# Side-chain replacements at the interface of a minibinder and an archaeal rubrerythrin-domain protein

Target, a rubrerythrin diiron-binding domain-containing protein from a Thermoprotei archaeon (possibly one domain of it): MPHTIADILKAAIGLEKKMSEFYRKFAEVVPAHRVLLLRFSSDEIRHAEILTQLIEEAGSAILNQPAPRAVEEALSRAREDGHRLVRVVDSLRRGGRVEREVLYQVMIANEECSMEFYRALHGSLSPEGKRALLKILEEEYEHLEAARRLRTRIQGL

Starting minibinder: LYERIRRRFRRLDFGGDADARDTGETLVEALGPDASPEVIRERLRRAKRLFDFVYPEHAGLLDALQ

Here is the predicted structure of the unmutated complex.
Amino acid sequence: MPHTIADILKAAIGLEKKMSEFYRKFAEVVPAHRVLLLRFSSDEIRHAEILTQLIEEAGSAILNQPAPRAVEEALSRAREDGHRLVRVVDSLRRGGRVEREVLYQVMIANEECSMEFYRALHGSLSPEGKRALLKILEEEYEHLEAARRLRTRIQGL
Amino acid sequence: LYERIRRRFRRLDFGGDADARDTGETLVEALGPDASPEVIRERLRRAKRLFDFVYPEHAGLLDALQ
Repeated sequence: MPHTIADILKAAIGLEKKMSEFYRKFAEVVPAHRVLLLRFSSDEIRHAEILTQLIEEAGSAILNQPAPRAVEEALSRAREDGHRLVRVVDSLRRGGRVEREVLYQVMIANEECSMEFYRALHGSLSPEGKRALLKILEEEYEHLEAARRLRTRIQGL
Repeated sequence: LYERIRRRFRRLDFGGDADARDTGETLVEALGPDASPEVIRERLRRAKRLFDFVYPEHAGLLDALQ
């Protein structure tokens, strides 16, 4: 069955929660960035809360609409990138070693996919929903810029 | 600096795209009228980047607020 807007928002909540867990695990293995990464983890939980509120407050007419093709395609890409995220989180849970470069690659890839996804979704929402996604997008941009700066320092070694 | 940015914003031509105008207004209001010029400039840089990402058909329009 094709996704409805409600299905898309629920999928986004799941992705945000997994990214939050990724940041928590990342913070454990790179203590130098612990404060920053725990803040990013908290940001992802707050994004999940914002999306939950959008579902609760949106009318059934919006929620039951089929997702536009661009939104379906963006979700598919976000889920594909999410497979690597899940594998990395699972490895970290088991105490496995994950190279820092891989952690930054996963961070950057998933932040980029989230931004593309929320841009695609933005047009399907009410004015209040659009404002909520703008706040999420702003924070995702900050995460992405931070990841790129941190990755550049490692490459300079 | 905030009042100058607001005045320039009101003159921008969004070509009838009410969604883009509303988004730009939301981003400009978030700059904070009481923030220092340094803080306002950084917030404006981020707002312009975000706007260009969401509305690539209007990319560069907010550069006039500089």

The site is a helical surface of the target, where nonpolar and aromatic side chains (M115, L134, L137, Y141) lie among basic ones (R119, K130, R131), acidic ones (E138, E142, E145) and H122. Throughout, residues numbered above 100 belong to the target and all others to the 66-residue binder. All structures and outcomes described here are model predictions, and none has been measured.

In the starting design, binder helix 2 places T23 against L134 and pairs D19 with K130. Helix 3 sets L50 against L137 and E138, F53 against M115, R119 and L137, and V54 against H122. It also supplies salt bridges from R46 to E142 and from R49 to E145. Each variant is made from the best design so far and compared with it.

## Helix 3 and the flanking salt bridges

F53L makes a much poorer predicted binder than the starting design. The phenylalanine on helix 3 lies against M115, R119 and L137 and has a backbone hydrogen bond to R119. With leucine, the binder cannot be placed reliably, which suggests that a smaller, branched side chain cannot stand in for the broad ring.

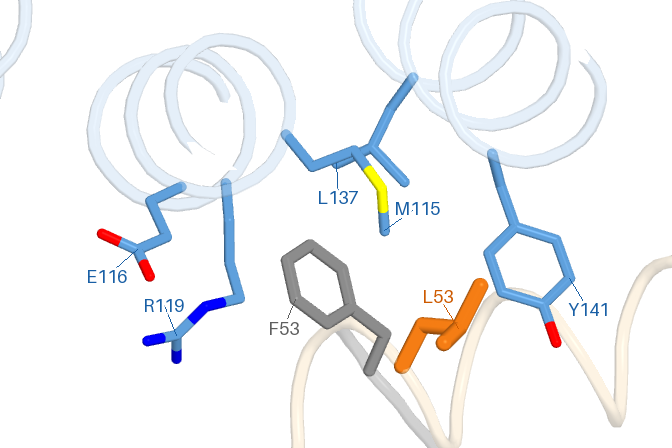
F53L is shown with the old side chain in gray, the new one in orange, and target residues including M115, R119 and L137 in blue. These views use one predicted model apiece and draw its polar contacts as dashes; the description keeps to bonds found in a majority of the models.

Together, R45H, L50M, F53Y and Y55H are predicted to diminish binding. On helix 3, M50 and Y53 keep the packing partners of their predecessors, but the backbone hydrogen bond to R119 disappears. Loop residue 55 loses a glancing contact with H122, and position 45 has no stable partner before or after. These modest differences do not single out a cause.

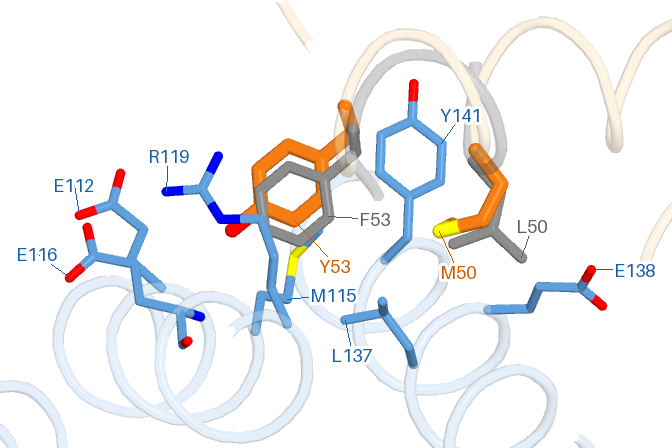
F53Y and L50M are shown with target M115, R119, L137 and E138.

The variant carrying D19L and R46A is a far poorer predicted binder. It removes two salt bridges, from helix 2 to K130 and from helix 3 to E142, and no dependable binding arrangement emerges. The charge pairs may help orient the starting design, although their separate contributions are unknown.

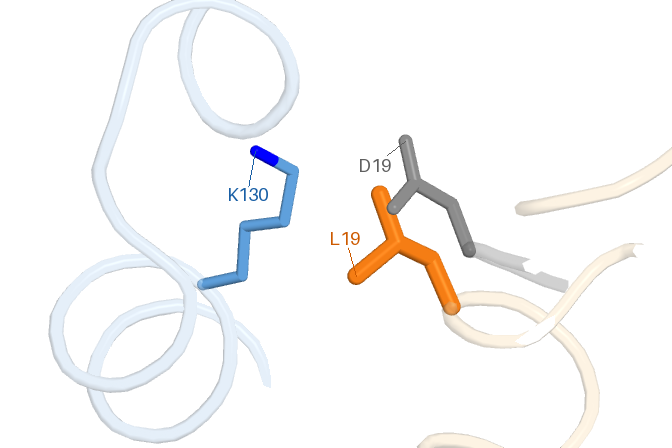
D19L is shown beside target K130.

F53Q is predicted to diminish binding sharply. A flexible, polar amide replaces the ring that covers M115, R119 and L137, and the binder's position again becomes uncertain. Taken with the leucine result, this points to a preference for a large aromatic side chain here.

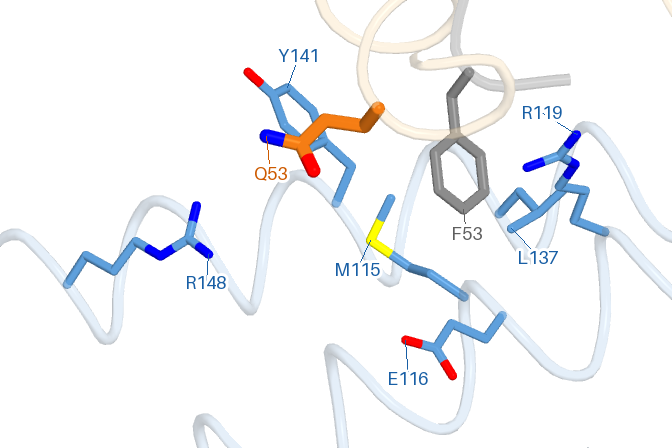
F53Q is shown among target M115, R119, L137 and Y141.

## Helix 2 and the surface around H122 and L134

T23F with E57R yields a much better predicted binder, and both replacements are carried forward. Whereas T23 on helix 2 touches L134, F23 reaches H122 and L137. Loop residue 57 has no lasting target contact in either form. The binder shifts, so that D22 takes over the K130 salt bridge from D19, while T26 hydrogen-bonds to H122 and rests against K130. The L50 contact with L137 and the F53 backbone hydrogen bond are lost. Burial of the new ring is a plausible source of the gain, but neither replacement is tested alone.

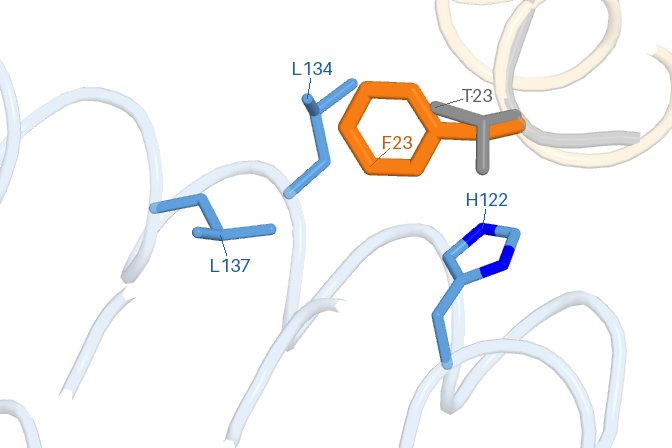
T23F is shown with target H122, L134 and L137, with the old binder superimposed on the new pose.

A large drop in predicted binding follows T26I on helix 2. Isoleucine still meets K130 and L134 but has no hydroxyl for the hydrogen bond to H122. F23 also loses contact with H122, and Y55 with R119. Threonine appears to supply a polar link that extra nonpolar bulk cannot replace.

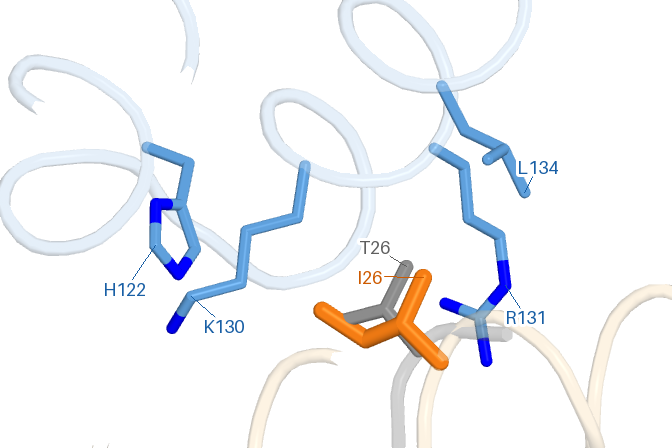
T26I is shown with target H122, K130, R131 and L134.

Combining F23Y, R49E, L50Y and V54I gives a poorer predicted binder. It docks differently, with Y23 leaving H122 and L137 to touch L134 and hydrogen-bond to E138. On helix 3, E49 gives up the E145 salt bridge and hydrogen-bonds to Y141, while Y50 adds a hydrogen bond to E142. I54 moves its packing from R119 to L134 and L137 and forms a backbone hydrogen bond to R119. The new hydrogen bonds apparently do not make up for the arrangement they displace.

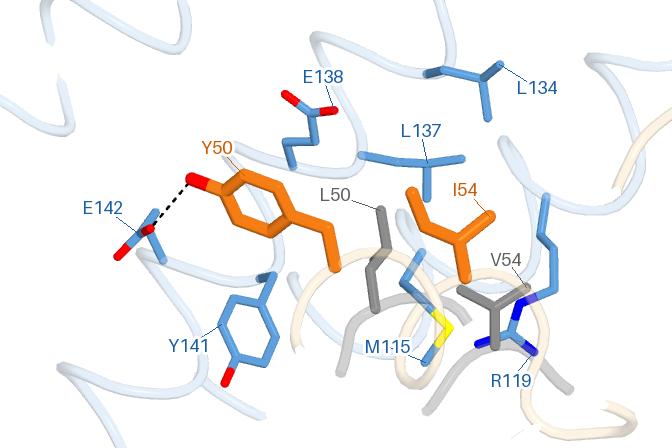
L50Y and V54I are shown with target R119, L134, L137, E138, Y141 and E142.

D22R, L27V, A30L and R49E are jointly predicted to diminish binding greatly. The two charge reversals remove the salt bridges to K130 and E145, leaving R22 against P127 and E49 near the like-charged E145. On helix 2, V27 only grazes L134, on which L27 rests, and L30 barely reaches E138. As the binder shifts, R46 pairs with E145, but F23 trades L137 for L134 and T26 loses its hydrogen bond. Mismatched charge probably contributes, though its effect cannot be separated from the altered packing.

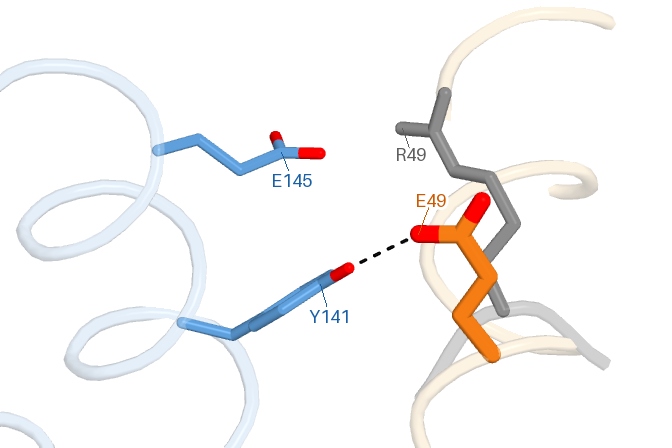
R49E is shown with target Y141 and E145.

## The nonpolar center and its helix 2 border

V54L is predicted to boost binding and becomes part of the best design so far. Valine at this helix 3 position contacts only R119, whereas leucine also reaches M115 and L137. Elsewhere, A30 comes to rest against R131. The longer side chain likely fills the space above the target's nonpolar residues more completely.

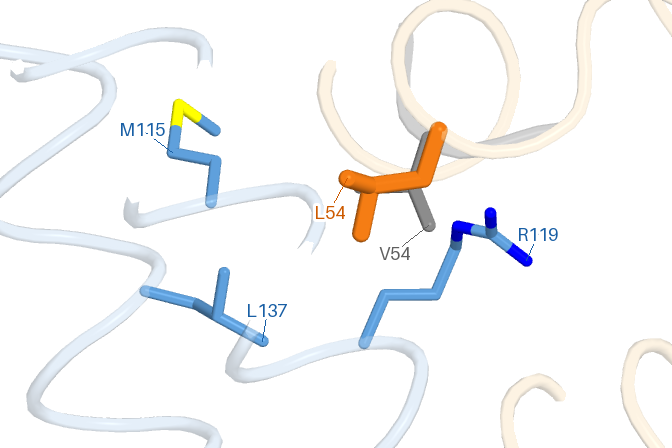
V54L is shown with target M115, R119 and L137.

The helix 2 pair L27I and A30P produces a much poorer predicted binder. L27 lies against L134 and A30 against R131, but their replacements each make only marginal contact with L134. Proline lacks the backbone NH used in helical hydrogen bonding, and isoleucine branches close to the backbone, so a disturbed helix and looser packing are both possible causes.

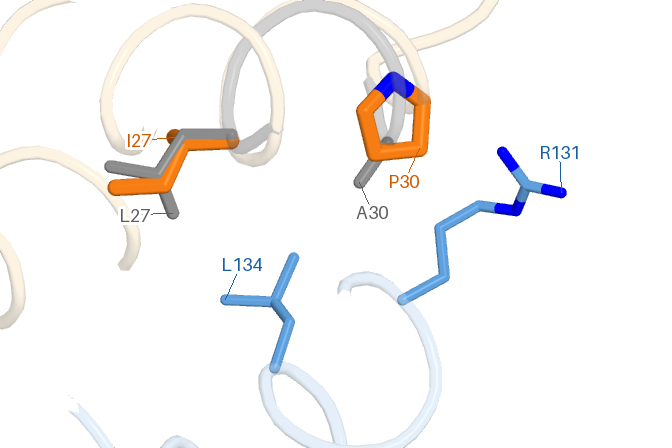
A30P and L27I are shown with target R131 and L134.

D22N is predicted to diminish binding severely. In the best design so far, D22 forms a salt bridge with K130 and a hydrogen bond with H122, and asparagine keeps neither. The binder shifts, F23 moves from H122 and L137 to L134, and T26 loses its hydrogen bond. D19 pairs with K130 again without rescuing the variant. Because the two side chains are nearly equal in size, the negative charge at position 22 seems to be what holds helix 2 in register.

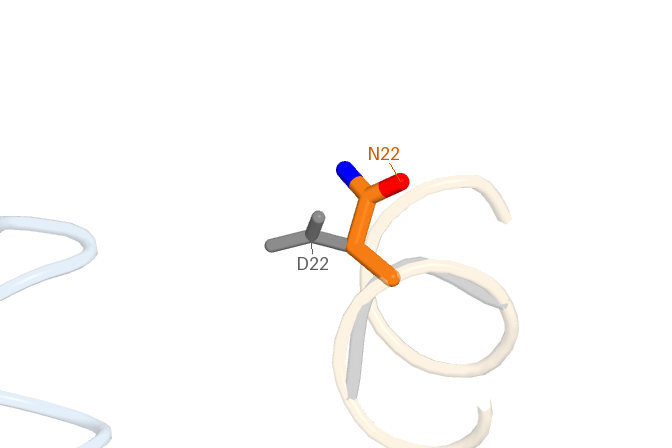
D22N is shown with the old binder superimposed on the new pose and no target residue near enough to draw.

With L50Q, the design is a far poorer predicted binder. Leucine on helix 3 lies against Y141, while glutamine contacts E138 instead, and A30 parts from R131. A polar amide is probably a poor substitute for a nonpolar surface beside the tyrosine ring.

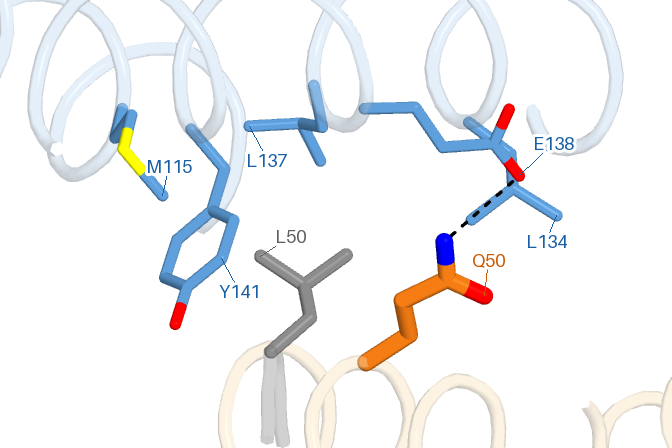
L50Q is shown with target residues including L137, E138 and Y141.

## The charged rim and the adjoining packing positions

The set R8K, P33S, F53Y and Y55E gives a better predicted binder, and all four replacements are retained. Position 8 in helix 1 and loop position 33 have no consistent target contact before or after. Y53 keeps the partners that F53 has at this stage, namely M115, Y141 and L144. In the loop, E55 turns a packing contact with R119 into a salt bridge. R119 also gains a backbone hydrogen bond with D19 and a contact with F23. Fuller engagement of this arginine may explain the improvement, but no single replacement can be credited.

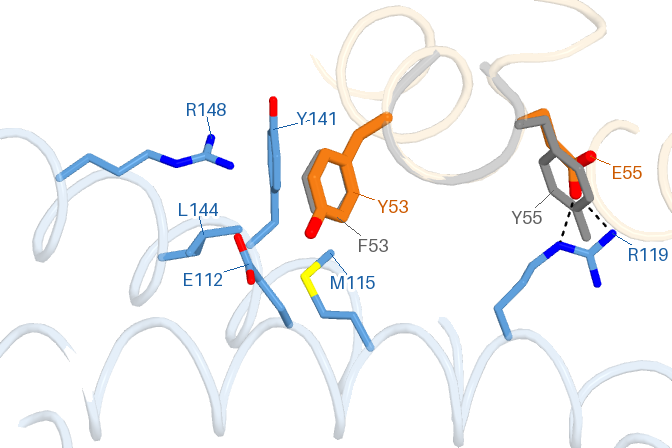
F53Y and Y55E are shown with target M115, R119, Y141 and L144.

R49H leaves predicted binding essentially unchanged and is not kept. Histidine loses the salt bridge from helix 3 to E145 and only brushes Y141. That charge pair therefore seems dispensable in this design, perhaps because water competes well for both partners.

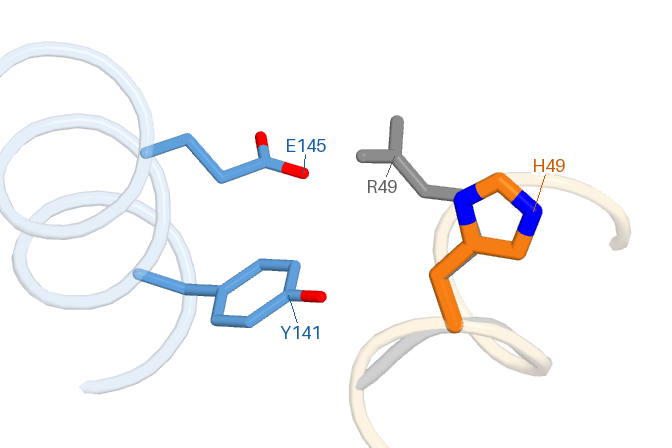
R49H is shown beside target Y141 and E145.

F23Q makes a much poorer predicted binder. The ring spans R119, H122 and L137, of which glutamine retains only H122. D19 also loses both its links to R119, and T26 no longer packs against H122. This single replacement supports the view that F23 both covers nonpolar surface and steadies its helix 2 neighbors.

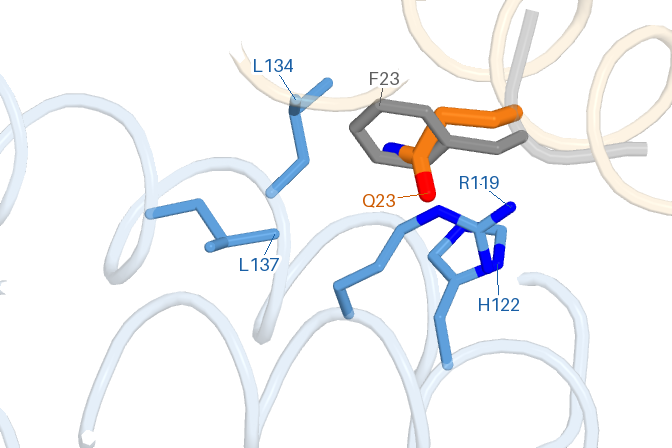
F23Q is shown with target R119, H122, L134 and L137.

Introducing D19S, D22K, R49K and L50I is predicted to diminish binding. S19 still hydrogen-bonds to R119 but cannot form the salt bridge. K22 loses K130 and only skims H122, K49 leaves E145 for Y141, and I50 exchanges Y141 for L137. A new salt bridge joins R46 to E138, while T26 and L54 lose some packing. Given the D22N result, the charge reversal at position 22 is a likely contributor.

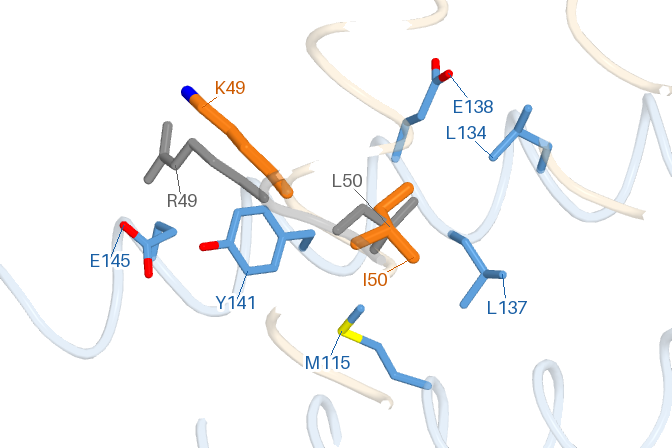
L50I and R49K are shown with target L137, E138, Y141 and E145.

The loop replacement E55K is predicted to diminish binding strongly. Lysine still touches R119, but it puts a positive charge where glutamate forms a salt bridge. R119 also loses its contact with F23 and its backbone hydrogen bond with D19. Repulsion plausibly unsettles the whole group of residues around this arginine.

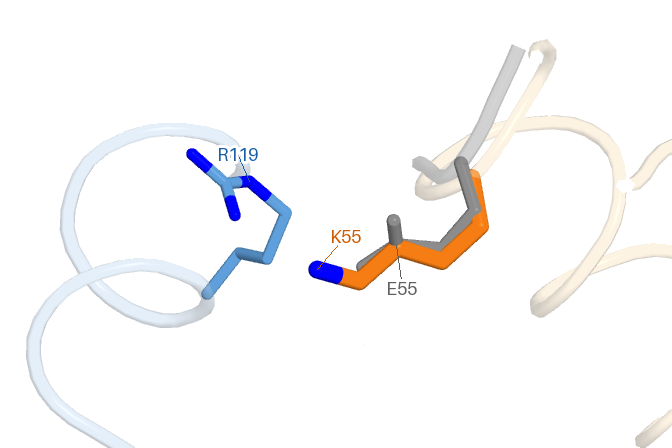
E55K is shown beside target R119.

L27Y is a poorer predicted binder than the best design so far. Both side chains rest on L134, so the direct contact does not explain the difference. However, the D19 backbone hydrogen bond is lost, along with the packing of T26 on H122 and of A30 on R131. The bulkier ring may keep helix 2 from seating as closely.

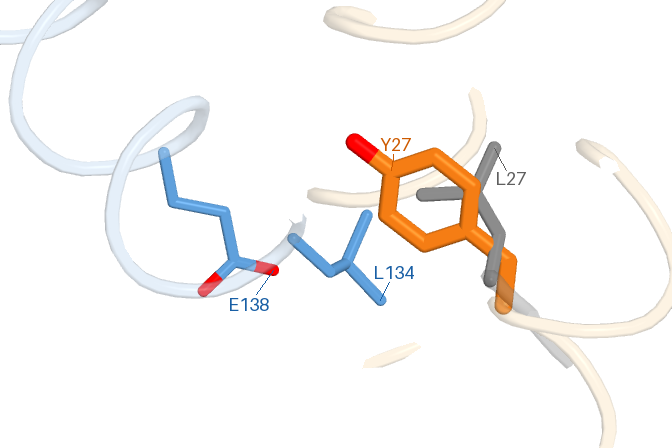
L27Y is shown with target L134 and E138.

F23Y, A30D, L50N and Y53H together make a far poorer predicted binder. Y23 keeps all the partners of F23 and adds L134. D30 leaves R131 for L134 and sits near the like-charged E138. On helix 3, N50 loses Y141 and scarcely reaches L137 and E138, while the smaller H53 ring loses L144. Repulsion and reduced nonpolar packing are reasonable explanations, although the four effects are not separated.

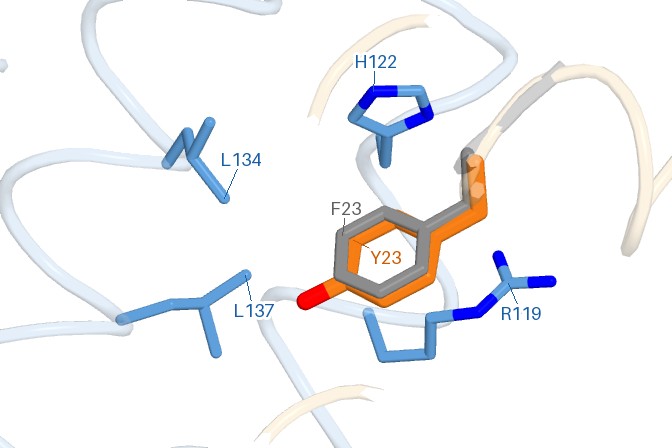
F23Y is shown with target R119, H122, L134 and L137.

## The interface as a whole

The best design overall carries R8K, T23F, P33S, F53Y, V54L, Y55E and E57R. It is a much better predicted binder than the starting design, and its interface is modelled with confidence.

Its sequence is: LYERIRRKFRRLDFGGDADARDFGETLVEALGSDASPEVIRERLRRAKRLFDYLEPRHAGLLDALQ

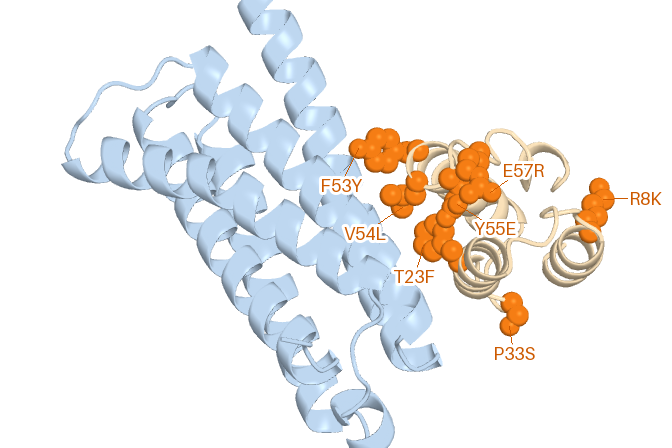
The whole complex is shown with the target in pale blue, the binder in pale orange, and side chains that differ from the start as orange spheres.

The predictions favor a nonpolar center built from binder helices 2 and 3. It has phenylalanine at 23 against R119, H122 and L137, and leucines at 27 on L134, at 50 on Y141 and E138, and at 54 on M115, R119 and L137. Phenylalanine or tyrosine at 53 covers M115, Y141 and L144, and a small alanine at 30 fits beside R131.

Around this center, the predictions favor threonine at 26 for its hydrogen bond to H122, and acidic side chains facing the target's basic ones: D22 for K130, and E55, accompanied by D19, for R119. The salt bridge from R49 to E145 appears to matter less.

They disfavor polar amides at 23, 50 or 53, loss of the ring at 53, loss of the hydroxyl at 26 and a bulky ring at 27. They also disfavor removing the negative charge at 22 or reversing it at 55. Proline or aspartate at 30 and glutamate at 49 look unfavorable too, although that evidence comes only from combined replacements.